The target was an anti-sigma factor antagonist from an unclassified Pseudanabaena.

Target sequence: MSSTIVRELKLSGIFDLNCSSSIDRAATAAIKDGIATLLINMRDVTFMDSRGLRVLVCLLRTLKPHGIGVAVCSLSPQVKVLFEITSMHRLFEIYDRSDGLALDDDAVTSIQLSAA

Starting minibinder sequence: GREERREYLREVREEALEAKREARSPEEAFLRVHDIVDAAIERFGNPDKVTLAFMAALVPPEEGEGAIEVYRRAEEAKDIDEIVDIVEEALER

Here is the predicted structure of the unmutated complex.
Amino acid sequence: MSSTIVRELKLSGIFDLNCSSSIDRAATAAIKDGIATLLINMRDVTFMDSRGLRVLVCLLRTLKPHGIGVAVCSLSPQVKVLFEITSMHRLFEIYDRSDGLALDDDAVTSIQLSAA
Amino acid sequence: GREERREYLREVREEALEAKREARSPEEAFLRVHDIVDAAIERFGNPDKVTLAFMAALVPPEEGEGAIEVYRRAEEAKDIDEIVDIVEEALER
Repeated sequence: MSSTIVRELKLSGIFDLNCSSSIDRAATAAIKDGIATLLINMRDVTFMDSRGLRVLVCLLRTLKPHGIGVAVCSLSPQVKVLFEITSMHRLFEIYDRSDGLALDDDAVTSIQLSAA
Repeated sequence: GREERREYLREVREEALEAKREARSPEEAFLRVHDIVDAAIERFGNPDKVTLAFMAALVPPEEGEGAIEVYRRAEEAKDIDEIVDIVEEALER
């Protein structure tokens, strides 16, 4: 049995191309730490554009060879539309909320993206 | 003008469709298609809306309910030639 660790990233702000370095660092840490799932909590993401969605898809591509799953939760209506019109809802596990899979503070990282 | 833009975007569509066919995974297909379309659209102003409409038009009709009616008739157009005639009538269904 490999890792069962779920790490939660709480994002806030505008999810666009400017977030790529922050997301890349989180991916590198996830690989280094051997986690099983990276949960992207988007409750406080106020806006996302197609370039932000690209960053998420690139994250999925980066983590897949390492056996690390990517899930998203708490999508706003605006973000849900982006997933649907691009068929990306087929690639990600999507949840209404995080449901507490992260059991302690070490399992949760907060990332401030661009200000809304 | 308008006719040059349409011809250019037809070329972009063909390039994007070929990249989609060559992709080895859905992730790669998205990334390659997005990059082709985004680069091509960037020069038209308000590029994200146009990019998303184009990508919605590339989704097969059966997969996304006309890609949410081609992104709600390209978010109620107001030009860029009514978002390139609502992406060439959803790429000529």

Every structure here was computed, and every verdict on binding is a prediction rather than a measurement.

The first design carried E42->A/D48->H/M55->D. The binder's D48, in helix 3, lay against target D49 and S50 and hydrogen-bonded to S50, including its backbone. Binder E42 only grazed target R51, and binder M55 grazed target I85 and T86. The combination was predicted to be strongly deleterious, and the starting sequence remained the working design. No reliable complex emerged. Disturbing the S50 hydrogen bonds or placing a charge near I85 could each have contributed.

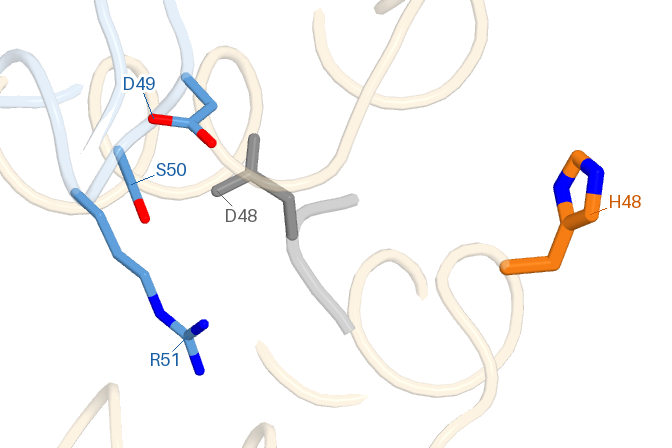
D48->H laid onto the earlier pose near target D49, S50 and R51, with the old side chain gray, the new one orange and target residues blue. In every panel, a dashed line is a polar contact in that particular model; the description keeps to bonds found in a majority of the models.

D35->K changed a helix 2 aspartate that rested against target R54 and formed a salt bridge with it. The calculation strongly disfavored the mutation and could not place the binder with confidence. The likely cause was charge reversal, which turned an attraction to the arginine into a repulsion.

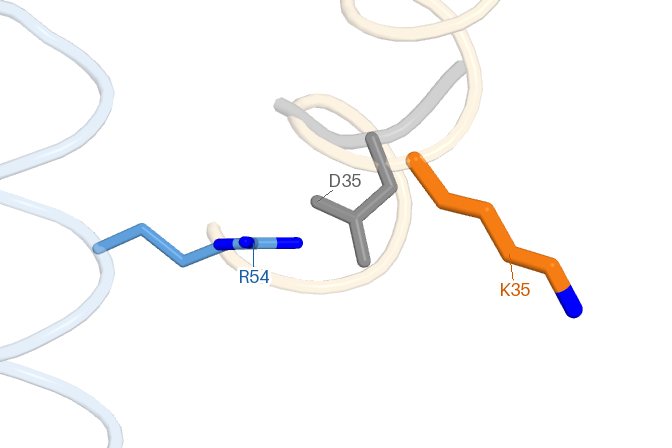
D35->K beside target R54.

D48->E lengthened the acid that hydrogen-bonded to target S50 while sitting close to the like charge of target D49. This was predicted to be neutral and was not kept. Glutamate made the same contacts, apparently preserving the hydrogen bonds without relieving the repulsion.

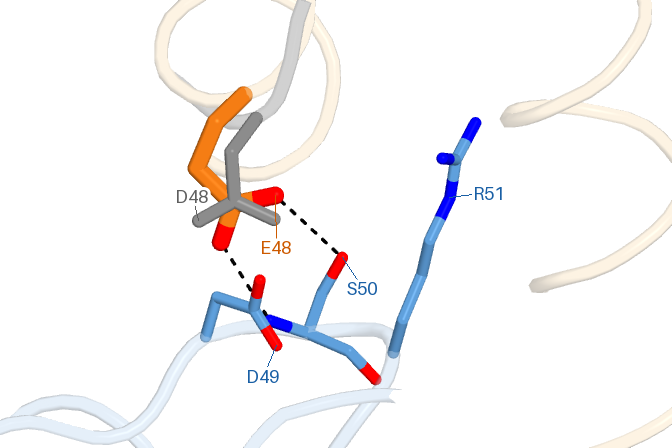
D48->E near target D49, S50 and R51.

L31->I altered a helix 2 leucine nestled among target R54, V57, C58 and R61. The calculation was indifferent, so leucine stayed. Isoleucine reached the same residues, while binder E27 gained contact with target R61 and binder H34 lost its hydrogen bond to the target's S50 backbone. An aliphatic side chain of equal size seemed to fit about equally well.

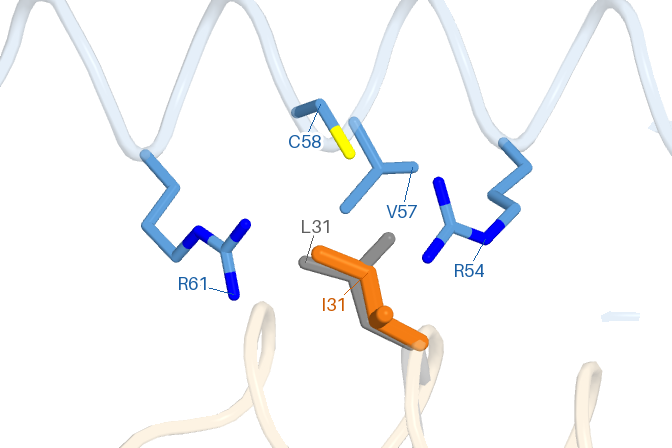
L31->I among target R54, V57, C58 and R61.

The next design, L31->F/A56->M/I68->M, changed that leucine again, along with two binder residues facing target I85: A56 in helix 3, which brushed it, and I68 in a loop, which leaned on it. A strongly deleterious effect was predicted, with no dependable binding arrangement. Extra bulk at positions 31 and 56 may have crowded the interface, though the mutations could not be judged separately.

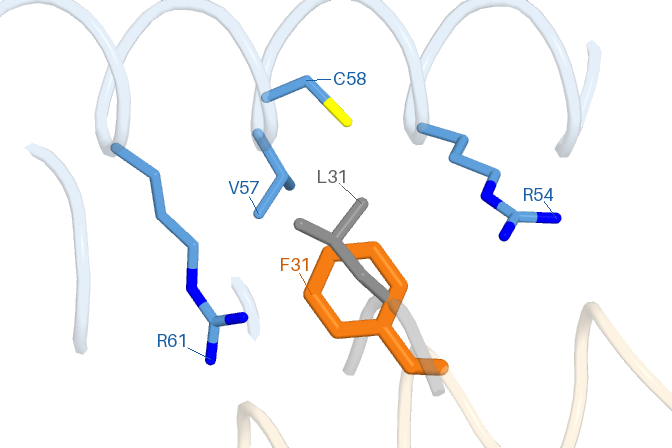
L31->F with target R54, V57, C58 and R61.

F30->S/L31->Q/H34->N replaced three neighbors on helix 2. Binder F30 lay among target L53, R54, V57, T86 and M88, with L31 alongside, while binder H34 touched target S50, R51 and R54 and hydrogen-bonded to S50. The set was heavily disfavored, and the binder's placement became uncertain. Exchanging two rings and a leucine for polar side chains probably removed much of the surface buried on binding.

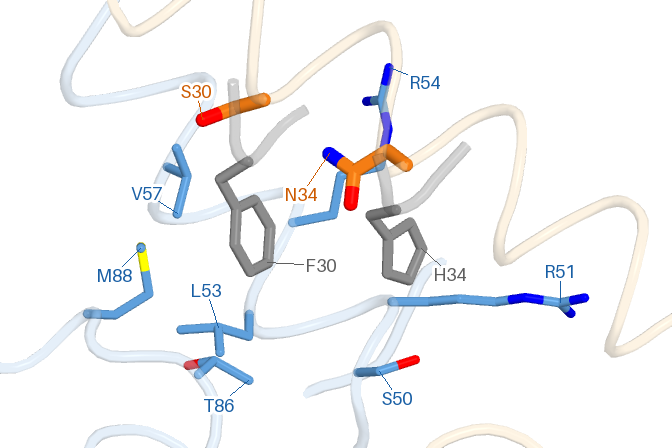
F30->S and H34->N laid onto the earlier pose, with target S50, R51, L53, R54, V57, T86 and M88.

E27->R reversed the charge of a helix 2 glutamate that touched target V57 and L60 and formed a salt bridge with target K64. The mutation was predicted to be severely deleterious, leaving no trustworthy complex. Arginine could not pair with K64 and was probably repelled by both it and the nearby target R61.

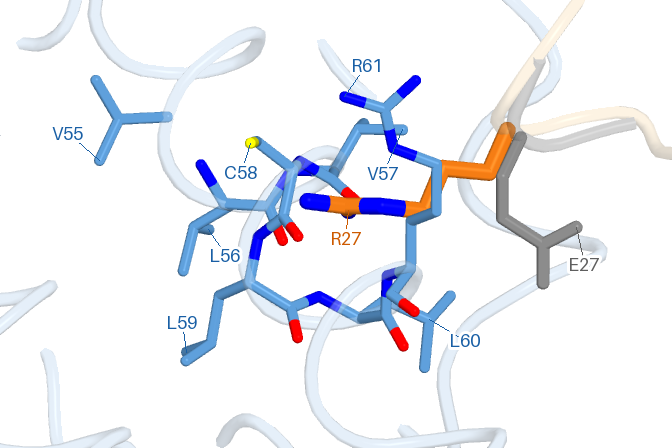
E27->R laid onto the earlier pose, near target V57, C58, L60 and R61.

A56->L enlarged the helix 3 alanine that made only glancing contact with target I85. The calculation strongly disfavored it and found no convincing pose. A light contact need not mean spare room: the alanine may have occupied a gap too tight for leucine, either against the target or within the binder.

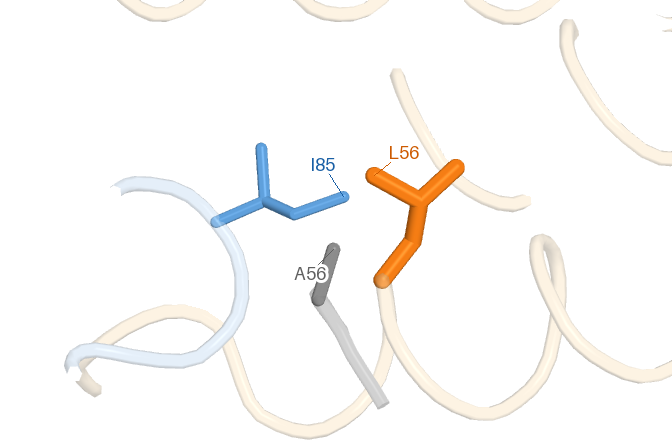
A56->L beside target I85.

L31->Y put a phenol ring in place of the leucine touching target R54, V57, C58 and R61. This mutation alone was predicted to be highly deleterious, and the complex could not be modelled reliably. Since isoleucine had been tolerated, tyrosine's size, flat shape or hydroxyl probably suited this stretch of target helix poorly.

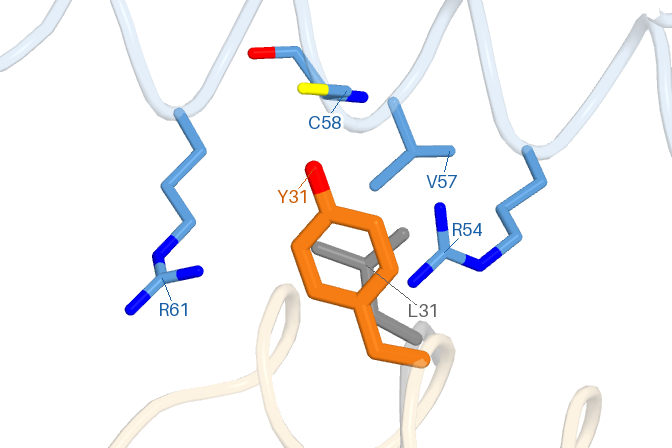
L31->Y with target R54, V57, C58 and R61.

F30->L/H34->R/D48->P changed the binder's ring beside target V57 and M88, together with both of its hydrogen-bond partners for target S50. The calculation went heavily against the design and gave no credible placement. Arginine brought positive charge toward target R51 and R54, proline lacked a hydrogen-bonding side chain, and leucine offered less surface. Any of these might have mattered.

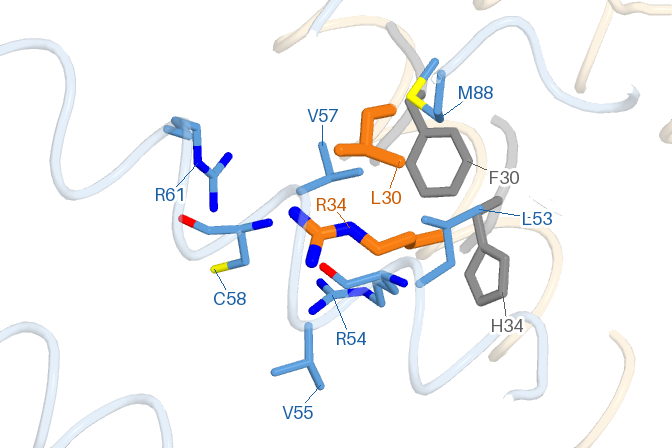
H34->R and F30->L laid onto the earlier pose, near target L53, R54, V57, C58, R61 and M88.

In L31->D/A56->V/E63->Y, the leucine against target V57 and C58 and the alanine near target I85 changed along with binder E63, a loop residue that skimmed target S87 and R90. The predicted effect was strongly deleterious, without a well-defined complex. Despite the nearby arginines, aspartate may have been a poor substitute on the nonpolar surface of V57 and C58, although the other mutations could also have been responsible.

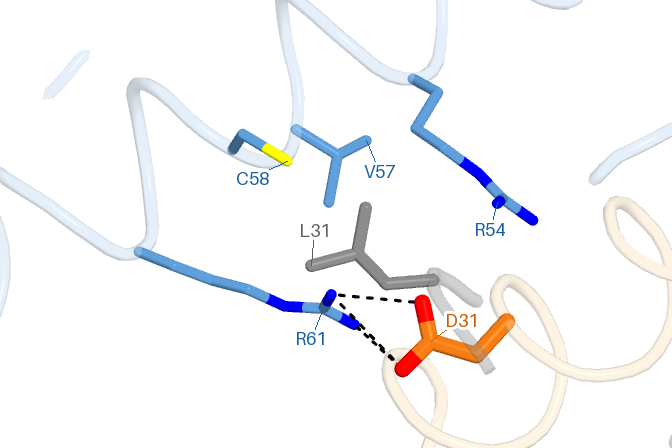
L31->D among target R54, V57, C58 and R61.

E15->R/G64->P/E75->L involved binder residues with no steady target contact, E15 in helix 1 and the other two in loops. The combination was predicted to be beneficial and became the working design. The new P64 settled against target E84 and H89, while R15 and L75 stayed clear of the target. Binder E27 gained contact with target R61, and binder D35 lost its packing against target R54 but kept the salt bridge. Proline may have added surface and stiffened its loop, but its contribution was not isolated.

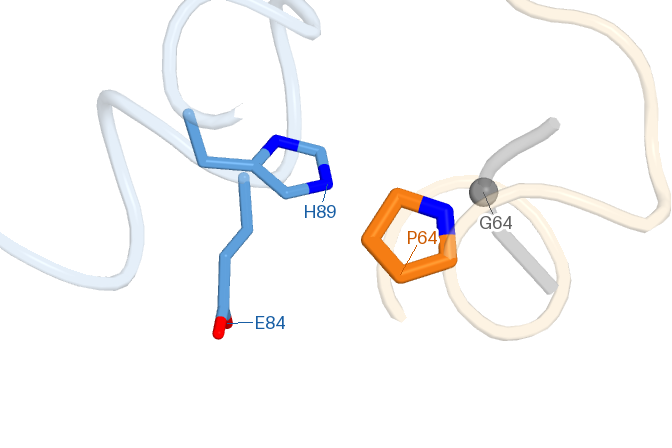
G64->P beside target E84 and H89.

F30->D/L52->T/Y71->I was built on this new background. Binder F30 sat in the patch around target L53, V57 and M88, binder L52 in helix 3 touched target S50, L82 and I85, and the binder's loop residue Y71 covered target V81 and I85. The design was strongly disfavored, with no reliable docking. A charge in the nonpolar patch and smaller side chains around I85 plausibly undermined the hydrophobic contacts together.

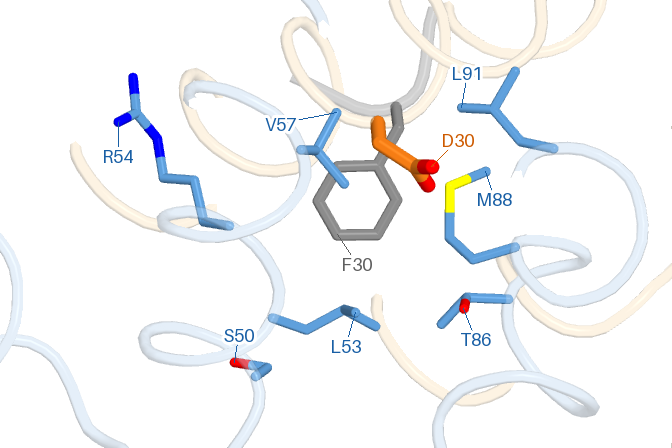
F30->D laid onto the earlier pose, with target L53, R54, V57, T86, M88 and L91.

V50->L changed a binder valine in helix 3 that had no persistent contact with the target. The calculation favored it, and it joined the working design. Leucine made no steady target contact either, so the interface did not explain the gain. Better internal packing or leucine's greater helix propensity might have steadied the helix bearing binder D48 and L52.

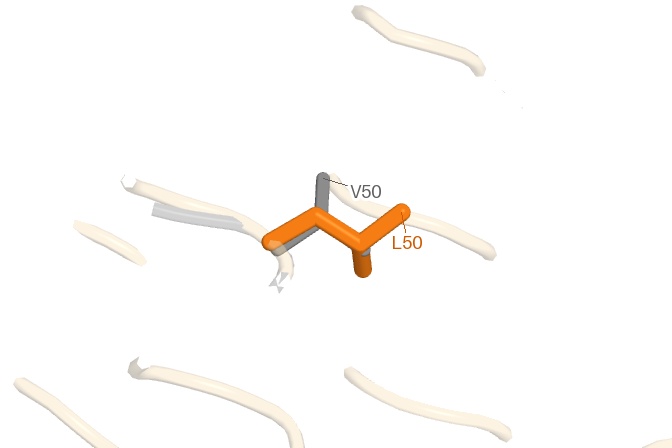
V50->L, with no target residue close enough to be drawn.

D48->E was then tested in the updated working design, where the aspartate still hydrogen-bonded to target S50 beside target D49. This time it was predicted to be deleterious and was dropped. Glutamate again kept the local contacts. Binder H34 gained packing against target R51 and binder D35 against target R54, while binder E27 lost target R61. These shifts did not clearly explain the decline, but the earlier neutral result suggested that the effect depended on the surrounding sequence.

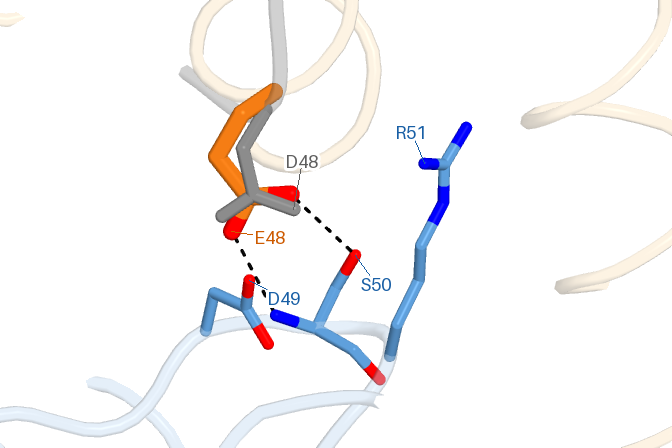
D48->E with target D49, S50 and R51.

E27->Q/L31->Y/Y71->W altered the binder glutamate that touched target R61 and paired with target K64, the leucine against target V57 and C58, and the tyrosine over target V81 and I85. The calculation strongly disfavored the set and settled on no dependable pose. L31->Y had been damaging alone and may have sufficed here, while glutamine also gave up the charge needed for the K64 salt bridge.

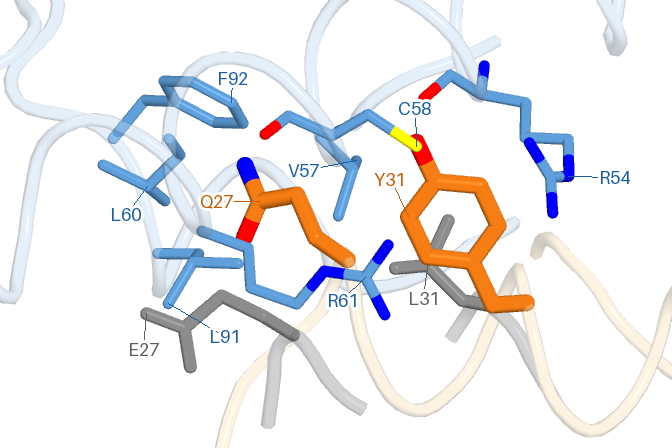
L31->Y and E27->Q laid onto the earlier pose, near target R54, V57, C58, L60 and R61.

F30->L/L52->M/V59->Y changed the binder ring among target L53, R54, V57, T86 and M88, the leucine touching target S50, L82 and I85, and a loop valine that brushed target I85 and S87. It was predicted to be strongly deleterious. L30 retained only V57 and M88, M52 lost I85, and Y59 made merely glancing contacts. Binder E63 lost a salt bridge to target R90, and binder I68 lost target E84 and I85. Binder H34 gained a hydrogen bond to the target's S50 backbone and binder E42 a salt bridge to target R51, but these apparently could not offset the thinner packing.

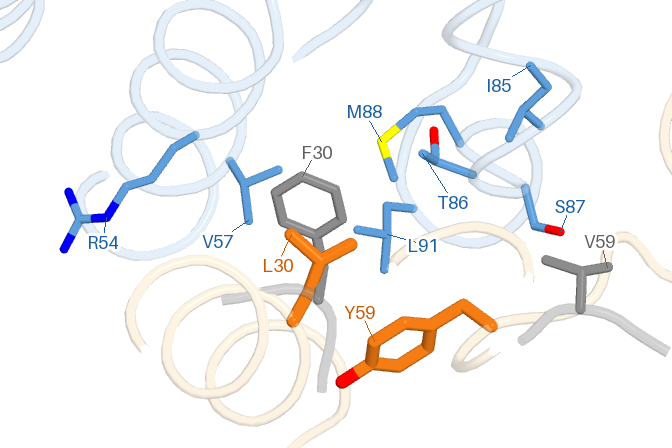
F30->L and V59->Y with target R54, V57, I85, T86, S87 and M88.

D38->Y/N46->I/A56->I replaced two binder partners of target R51, the salt-bridging D38 in helix 2 and the hydrogen-bonding N46 in a loop, plus the alanine now resting against target I85. The combination was heavily disfavored by the calculation. Y38 lay against R51 without a salt bridge, and neither isoleucine held a steady target contact. Binder F30 lost target R54, and binder D48 no longer rested against target D49 and S50, although binder H34 gained a hydrogen bond to the S50 backbone and binder D35 regained packing against R54. Removing R51's polar partners and enlarging position 56 were both plausible causes.

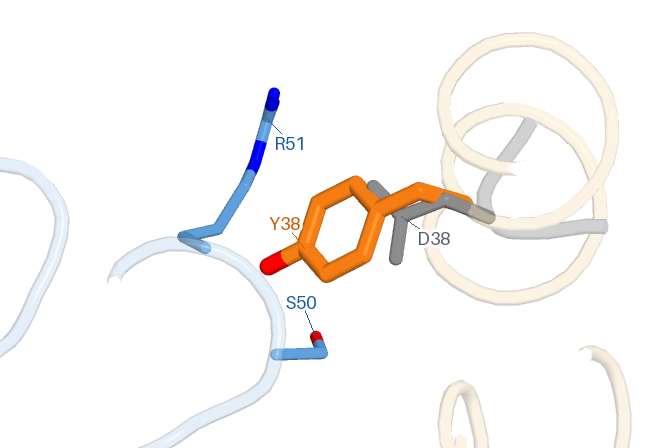
D38->Y near target S50 and R51.

L31->F/P64->F/I68->A changed the binder leucine among target R54, V57, C58 and R61, the proline against target E84 and H89, and the isoleucine against target E84 and I85. A strongly deleterious effect was predicted, and the working design stood. F31 kept the leucine's partners, though binder E27 lost target R61. F64 only grazed E84, and A68 only grazed I85, which suggested that loosened loop contacts contributed to the decline.

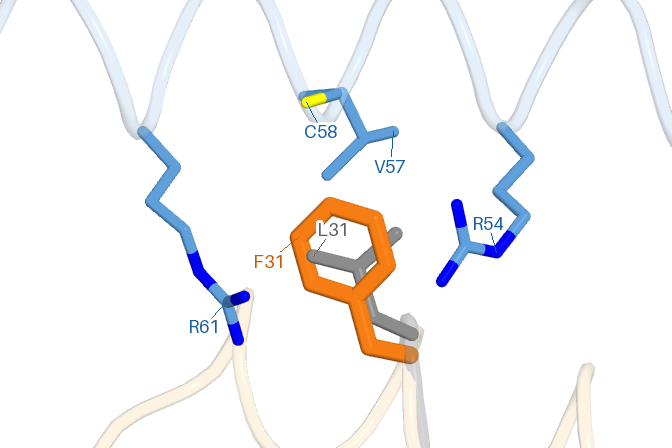
L31->F against target R54, V57, C58 and R61.

The best design overall carried E15->R/V50->L/G64->P/E75->L. It had a confidently modelled interface and was predicted to bind far better than the start.

Final sequence: GREERREYLREVRERALEAKREARSPEEAFLRVHDIVDAAIERFGNPDKLTLAFMAALVPPEEPEGAIEVYRRALEAKDIDEIVDIVEEALER

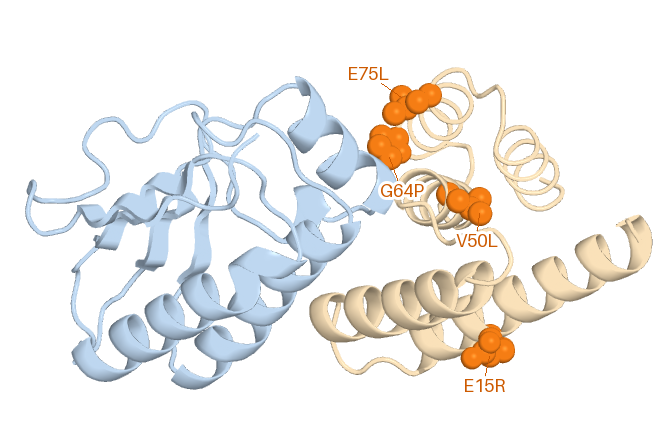
The whole final complex, with the target pale blue, the binder pale orange and side chains that differ from the start shown as orange spheres.

Taken together, the predictions favored a binder whose helix 2 combined a hydrophobic center with acidic flanks. The center was F30, against target L53, V57, T86 and M88, and a leucine or isoleucine at position 31, against target V57 and C58, with binder P26 covering target L91. Every replacement of F30 was disfavored, though always alongside other mutations. On the flanks, binder E27 paired with target K64, D35 with target R54, and D38 with target R51, which also hydrogen-bonded to binder N46. Target S50 was held by hydrogen bonds from binder H34 and D48, and glutamate at 48 was neutral at best.

Around target V81, L82 and I85, the favored designs kept the hydrophobic binder residues L52, I68 and Y71 and a small alanine at 56. In the binder's loop, E63 paired with target R90 and P64 met target E84 and H89. Leucine at binder position 50 was favored without steadily touching the target. The clearest things to avoid, each strongly disfavored alone, were a positive charge at binder position 27 or 35, tyrosine at 31 and leucine at 56. The combined mutations also argued, less directly, against making the hydrophobic contacts smaller or more polar and against removing the polar partners of target S50 and R51.